The target is a reverse transcriptase RNase H-like domain-containing protein from Austropuccinia psidii MF-1, possibly a single domain of it: MTEETVKEYEELKNSLINAPFLLMPDWKLPFKLYIDACVEGLGAALHQTRIINENPVEGLICFISRQIKPTEERYGESQMECLCLVWALEKLHYYLDGKVFDVITDCNAVKSLFKMKTPNRNMSRWQIAIQEYRGNMTIVHKSGNIY

The starting design is a 73-residue minibinder: MRISPLFEAGAQTIALYAVRQGANPRLKAIYDGDDEITSSYLRFEENDDGSVSIVDLELEDDPDVTYLFELVP

Modelled complex:
């Protein structure tokens, strides 16, 4: 058992609280997609950075959430985070289709799980589902090391 | 009906910034397959301590529904 689920919840909550603005999307600029999954639900926050008065300002464009399905309760943390990414890309396709964006995750295994050479049935489906975004999507692991 | 802690925290944060910026966020409920079942503007009430509450928020306890908060033009 781990306490990482509580930390993931608090980190998503803190990123939403620390966002300085609600923004309408600027379709010419790249996006940031924050994802987080826990035993109680999936969440994703879409951000963008603007230059306002010569300063970079990051703000929130939208936020999505759903509950965990019964069939998903058995997933491990890394699989749950991968599911979260697939779900967020599907629901935010309107914003992300053909756009450059970073996916920000604190689960360092997400990147390797999508590159598995012998994926299980779920990972195979999930790898296919994200294929349309691979040319424009960068998965970034947010570590405790700032800089 | 109850909501996930992630959704509740996100909704409260959006409410605070919407009130401070005069923004008009919308809540959508979307079934799997992109069928929208509800869409409403959020209503907010500022409390005496400076916090903000979302008024009359009713959410379904259904994992097939995705809730989306977004600004409208």

The binder's first helix lies along target Y9, L12, K13 and L16, reaching P20 and L22. Its fifth strand pairs with the backbone of target F63 and S65, while nearby loops meet target Q67, K69 and K91. All structures and binding changes here are computed, and none has been measured.

## Step 1: positions 7 and 72

Does F7L with V72A give a stronger binder, a weaker one, or no change?

Result: Stronger, by prediction, and both mutations carry forward. The smaller leucine still rests against target S65, and position 72 only grazes target M24 either way. Binder F69 gains contact with target F63, while binder P5 and L6 lose some packing. No clear cause stands out.

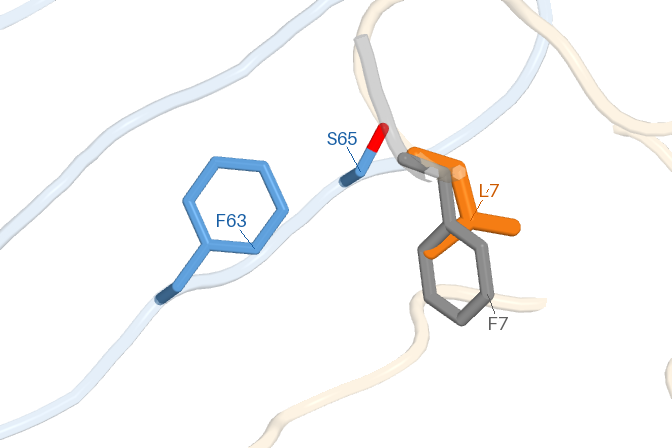
F7L beside target F63 and S65, with the old side chain gray, the new one orange and target residues blue. Throughout, dashed lines are the polar contacts of just the one model drawn; the text follows the consensus of the predictions, so the two can differ.

## Step 2: positions 17, 69 and 70

Do Y17R, F69L and E70H leave binding better or worse than the running best?

Result: Far worse, as modelled. Binder Y17 lay against target P20 and L22, F69 paired with target F63, and E70 hydrogen-bonded to target Y95. The variant cannot be placed reliably, so its contacts are unknown.

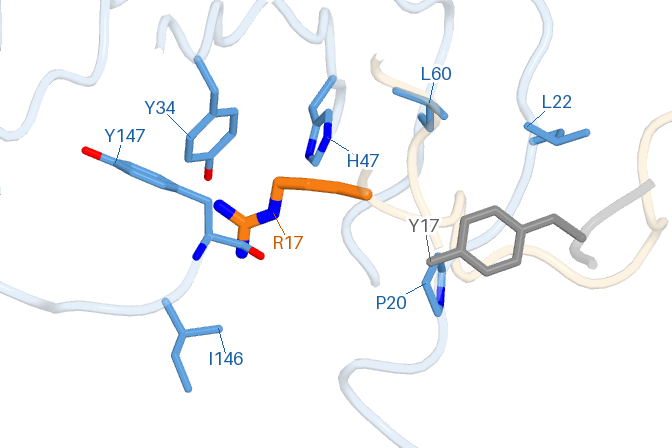
Y17R, laid onto the earlier design's pose, near target P20, L22 and L60.

## Step 3: positions 17 and 68

Would Y17R with L68M disrupt binding?

Result: Yes, the predicted disruption is severe. Binder L68 sat against target C62 and I64, but again no dependable pose emerges. Suspicion falls on the shared Y17R, which trades an aromatic ring for a flexible, charged chain.

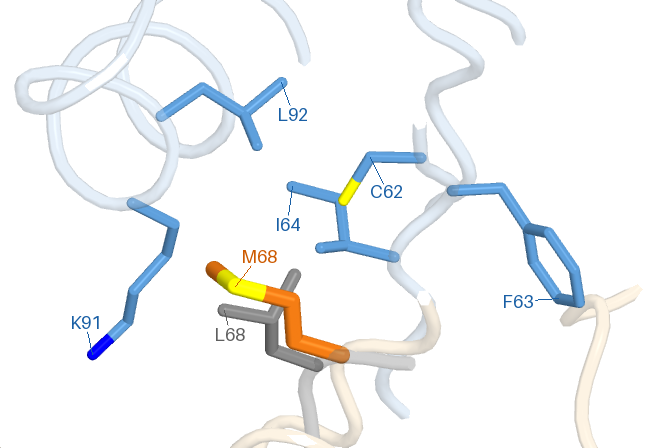
L68M among target C62, F63, I64, K91 and L92.

## Step 4: positions 10, 13 and 17

Is a variant with G10A, T13I and Y17R worth synthesizing for tighter binding?

Result: No, it is expected to bind worse. Binder G10 only brushed target F63, and T13 had no stable partner. The new pose is too uncertain to show what their replacements do, and Y17R is once more involved.

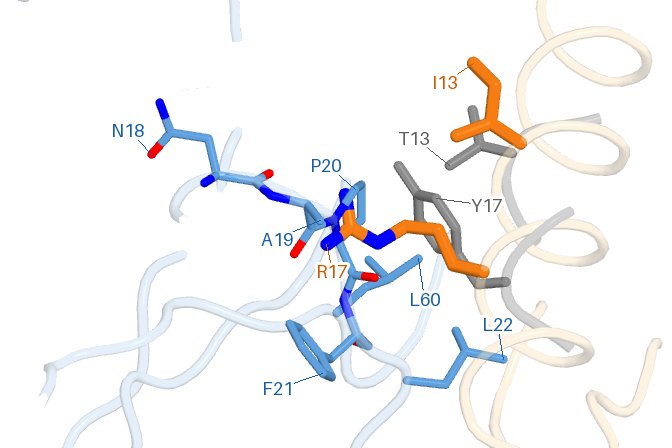
Y17R and T13I, laid onto the earlier design's pose, near target A19, P20 and L22.

## Step 5: positions 64 and 68

With D64N and L68M, does binding drop?

Result: No, predicted binding climbs, and this becomes the running best. Neutral asparagine gives up the salt bridge to target K69, so that pairing appears dispensable. Flexible, hydrophobic methionine keeps leucine's contacts with target C62 and I64, and binder E70 now also leans on that cysteine. Neither mutation can claim sole credit.

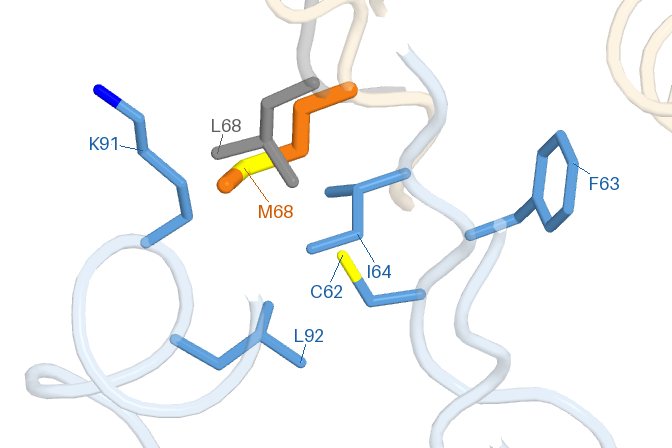
L68M beside target C62, F63 and I64.

## Step 6: positions 1, 10 and 13

Where do M1S, G10A and T13I belong: stronger, weaker or unchanged?

Result: Stronger in the prediction, and all three are kept. Alanine's methyl group reaches target F63, and isoleucine settles against target L16, plausibly filling gaps along this nonpolar surface. Position 1 remains uninvolved, while binder R2 gains a backbone hydrogen bond to target Q67.

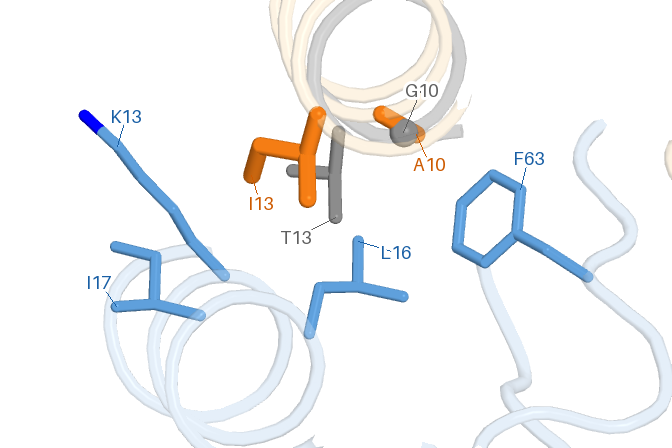
T13I and G10A facing target K13, L16, I17 and F63.

## Step 7: positions 29, 69 and 70

Is binding better or worse with A29G, F69L and E70H?

Result: Better, as computed, giving a new running best. Leucine preserves the pairing with target F63, which needs only backbone atoms. Histidine stays against target C62 but loses the hydrogen bond to target Y95, and position 29 has no lasting contact. Binder L7 and L71 gain packing with target F63 and M24, respectively, which may explain the improvement.

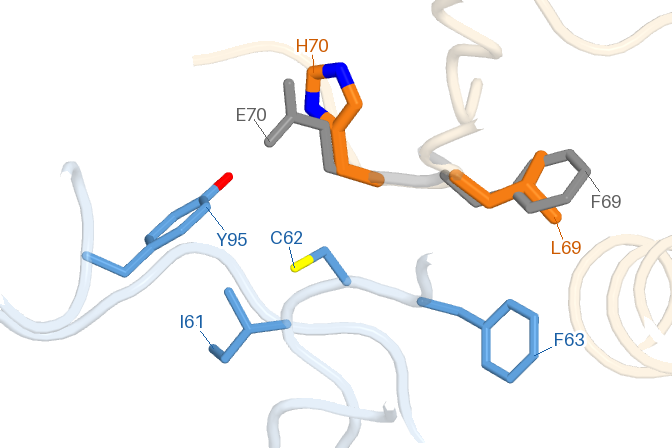
F69L and E70H beside target I61, C62, F63 and Y95.

## Step 8: positions 14, 17 and 61

Would I14L, Y17H and D61F disrupt binding?

Result: Yes, predicted binding falls sharply. Leucine retains contact with target L22 and L60. Histidine still covers target P20 and L22, but hydrogen-bonds to the backbone of target A19 instead of L16 and I17. Phenylalanine touches target Q67 without aspartate's hydrogen bond, and binder L7 leaves target F63. These losses may contribute, though none is isolated.

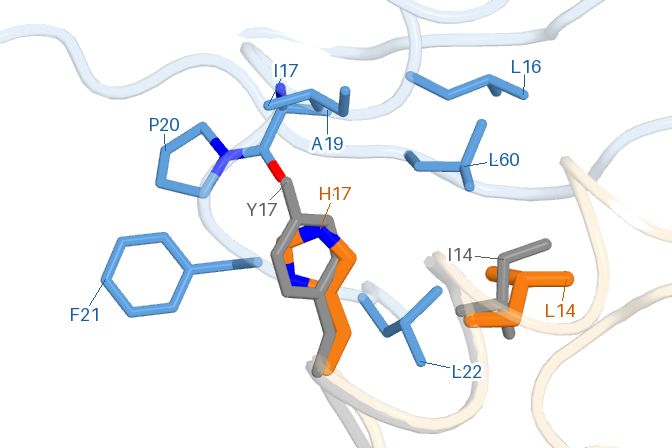
Y17H and I14L near target L16, A19, P20, L22 and L60.

## Step 9: positions 17 and 28

If tighter binding is the goal, is Y17R with K28R worth making?

Result: No, the model expects weaker binding. Arginine 17 keeps tyrosine's contacts and adds a hydrogen bond to the backbone of target A19. Position 28 has no steady partner before or after. The contacts do not account for the decline.

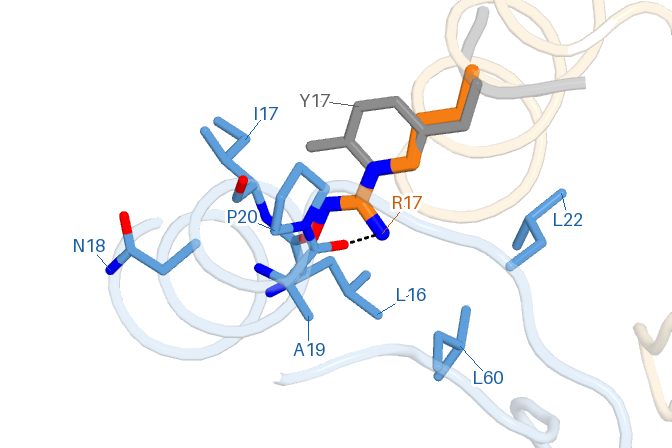
Y17R beside target L16, I17, A19, P20 and L22.

## Step 10: positions 62, 63 and 71

Does binding drop with D62Q, P63S and L71W?

Result: Yes, steeply by prediction, with no trustworthy pose. Binder D62 only skimmed target Q67, but P63 rested on target Q67 and K69, and L71 nestled against target L22, L23 and M24. Losing proline may loosen the loop, or tryptophan may be too bulky.

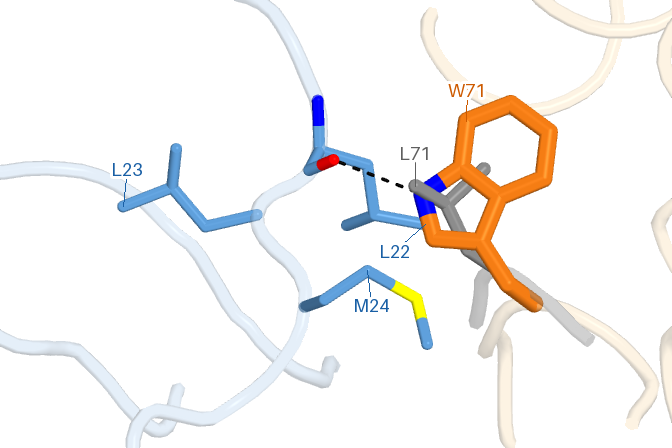
L71W beside target L22, L23 and M24.

## Step 11: positions 17 and 31

Do Y17R and Y31D make the binder stronger, weaker or no different?

Result: Weaker, as modelled. Position 31 gains a backbone hydrogen bond to target K91, but arginine 17 shifts from target P20 and L22 toward F21. Binder Q21 and H70 also lose packing with target L22 and C62, respectively. The looser fit may outweigh the new bond.

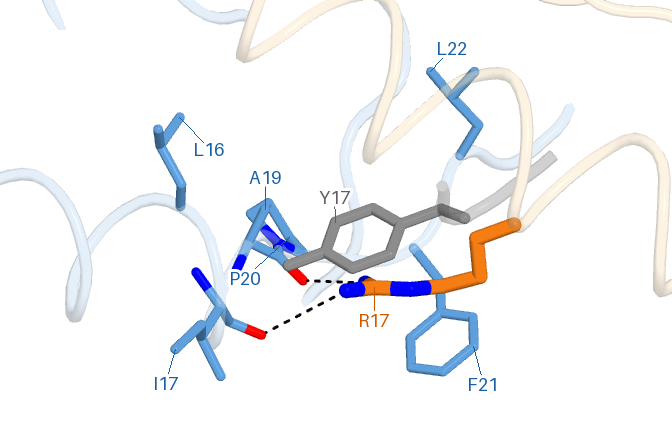
Y17R near target I17, A19, P20, F21 and L22.

## Step 12: positions 32 and 63

Do D32G and P63A leave binding better or worse than the running best?

Result: Far worse, the prediction says. Alanine keeps proline's contacts with target Q67 and K69, and binder G32 and G33 gain backbone hydrogen bonds to target K91. The contacts offer no explanation, though both mutations could make their loops floppier, and a negative charge is lost near target lysines.

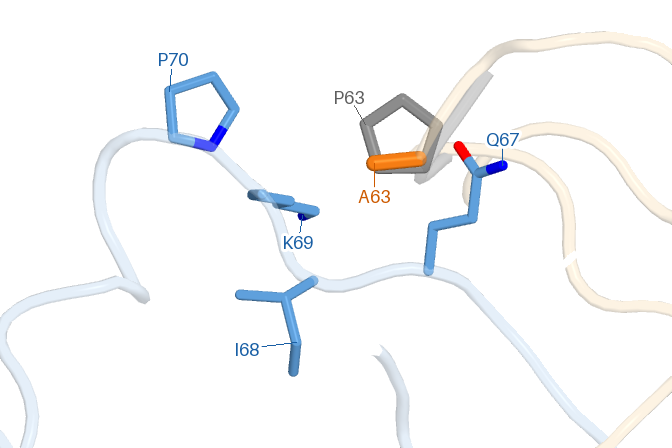
P63A beside target Q67, I68, K69 and P70.

## Step 13: positions 17, 25 and 65

Would Y17R, P25V and V65I disrupt binding?

Result: No, they are predicted to enhance it, and all carry forward. Arginine lies across target P20 and L22, hydrogen-bonding to the backbone of target I17 and P20. Binder V25 just reaches target L22, and binder I65, like the valine before it, skims target S65 and R66. Since every earlier Y17R variant lost ground, arginine's value seems to depend on its companions.

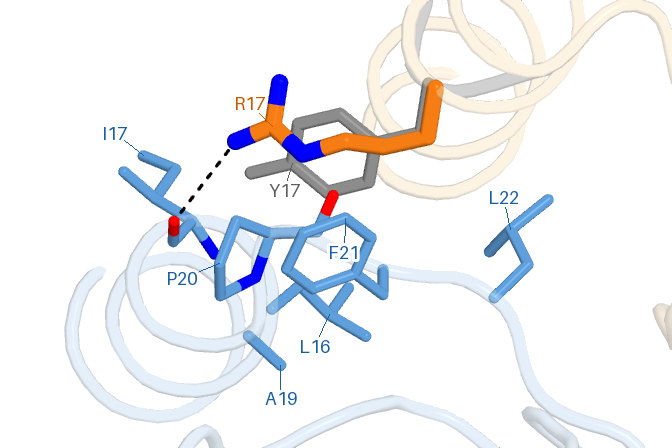
Y17R alongside target I17, A19, P20 and L22.

## Step 14: positions 2, 5 and 68

Is the R2H, P5A and M68T variant worth synthesizing for tighter binding?

Result: Probably not; computed binding is about the same, so the running best stands. Histidine trades a backbone hydrogen bond to target Q67 for a hydrogen bond and packing with target E40, which position 5 stops brushing. The shorter threonine keeps target I64 but loses C62. Gains and losses may cancel.

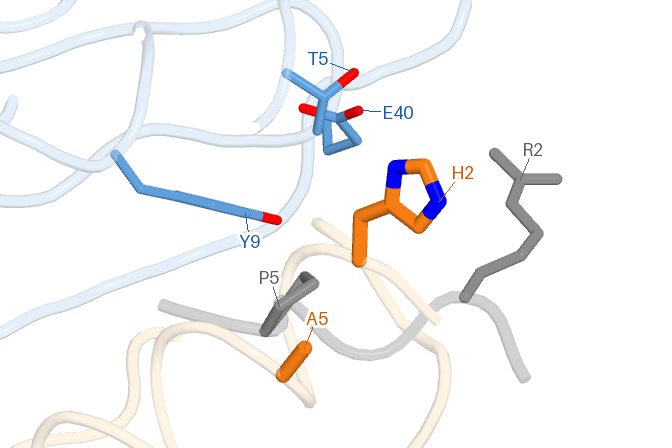
R2H and P5A near target T5, Y9 and E40, with the old binder laid onto the new pose.

## Step 15: positions 6, 71 and 73

With L6R, L71W and P73Q, does binding drop?

Result: Yes, it drops in the prediction. Arginine forms a salt bridge with target D36 but leaves target Y9. Tryptophan gives up packing with target L23 and M24 and spreads over target L60, I61 and C62, perhaps crowding binder M68 and H70, which both lose that cysteine. Position 73 remains peripheral.

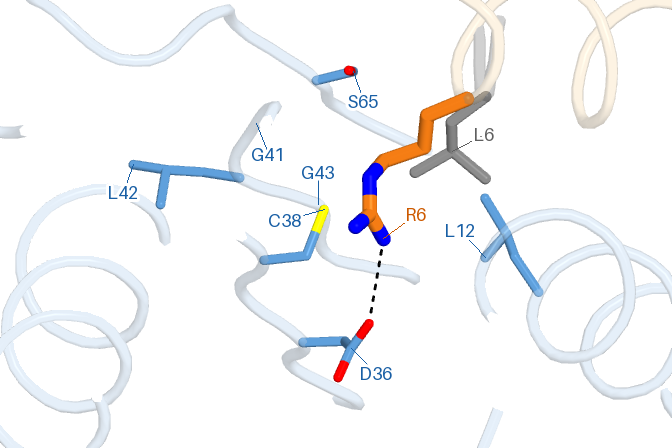
L6R near target L12, D36, G43 and S65.

## Step 16: positions 18, 69 and 71

Are A18V, L69Q and L71H a change toward stronger binding, weaker binding or neither?

Result: Much weaker predicted binding, without a reliable pose. Binder A18 only grazed target L22, L69 paired with target F63, and L71 sat against target L22, L23 and M24. Replacing both leucines with polar residues plausibly suits this hydrophobic surface poorly.

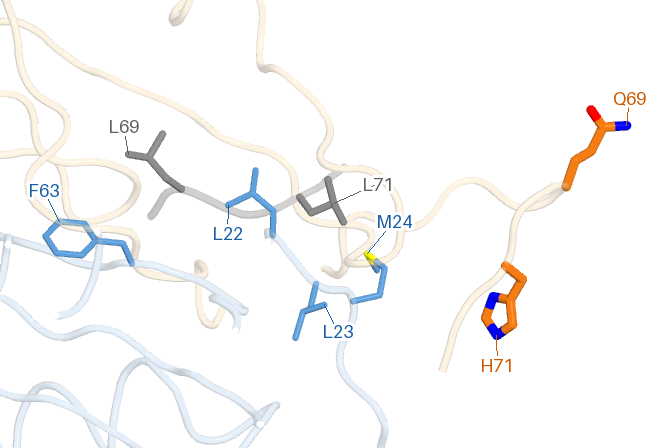
L71H and L69Q, laid onto the earlier design's pose, near target L22, L23, M24 and F63.

## What this target wants

The best design comes from step 13, with a confidently modelled interface and far better predicted binding than the start: SRISPLLEAAAQIIALRAVRQGANVRLKGIYDGDDEITSSYLRFEENDDGSVSIVDLELEDDPNITYMLHLAP

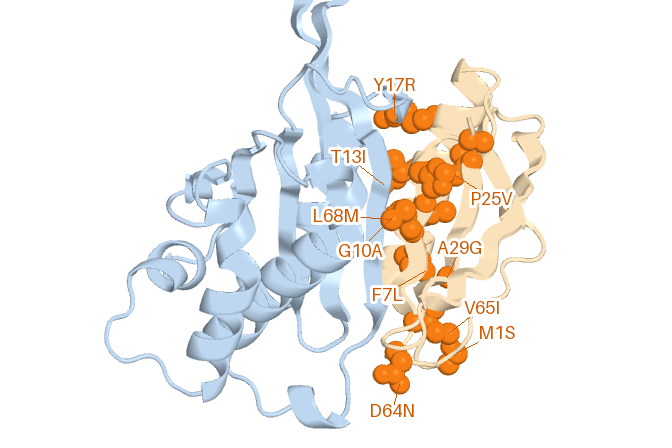
The final complex, with the target pale blue, the binder pale orange and side chains that differ from the start as orange spheres.

The predictions favor a nonpolar helix face, with binder L6, L7, A10, I13 and I14 covering target L12, F63, L16 and L22. Binder position 17 suits a side chain that lies over target P20 and L22 while hydrogen-bonding to nearby backbone: tyrosine, or arginine in some contexts.

Along the strand, they favor keeping the backbone pairing of binder positions 67 and 69 with target S65 and F63, binder T66 against target W87, and medium-sized hydrophobic residues at binder positions 68 and 71. In the loops, binder D32 faces target K69 and K91, D61 hydrogen-bonds to target Q67, and P63 rests beside that glutamine.

Variants that replace these loop residues, or put tryptophan or histidine at binder position 71, all fare worse in prediction, though always alongside other mutations. Avoid relying on an extra salt bridge or hydrogen bond, especially where it comes at the expense of close packing.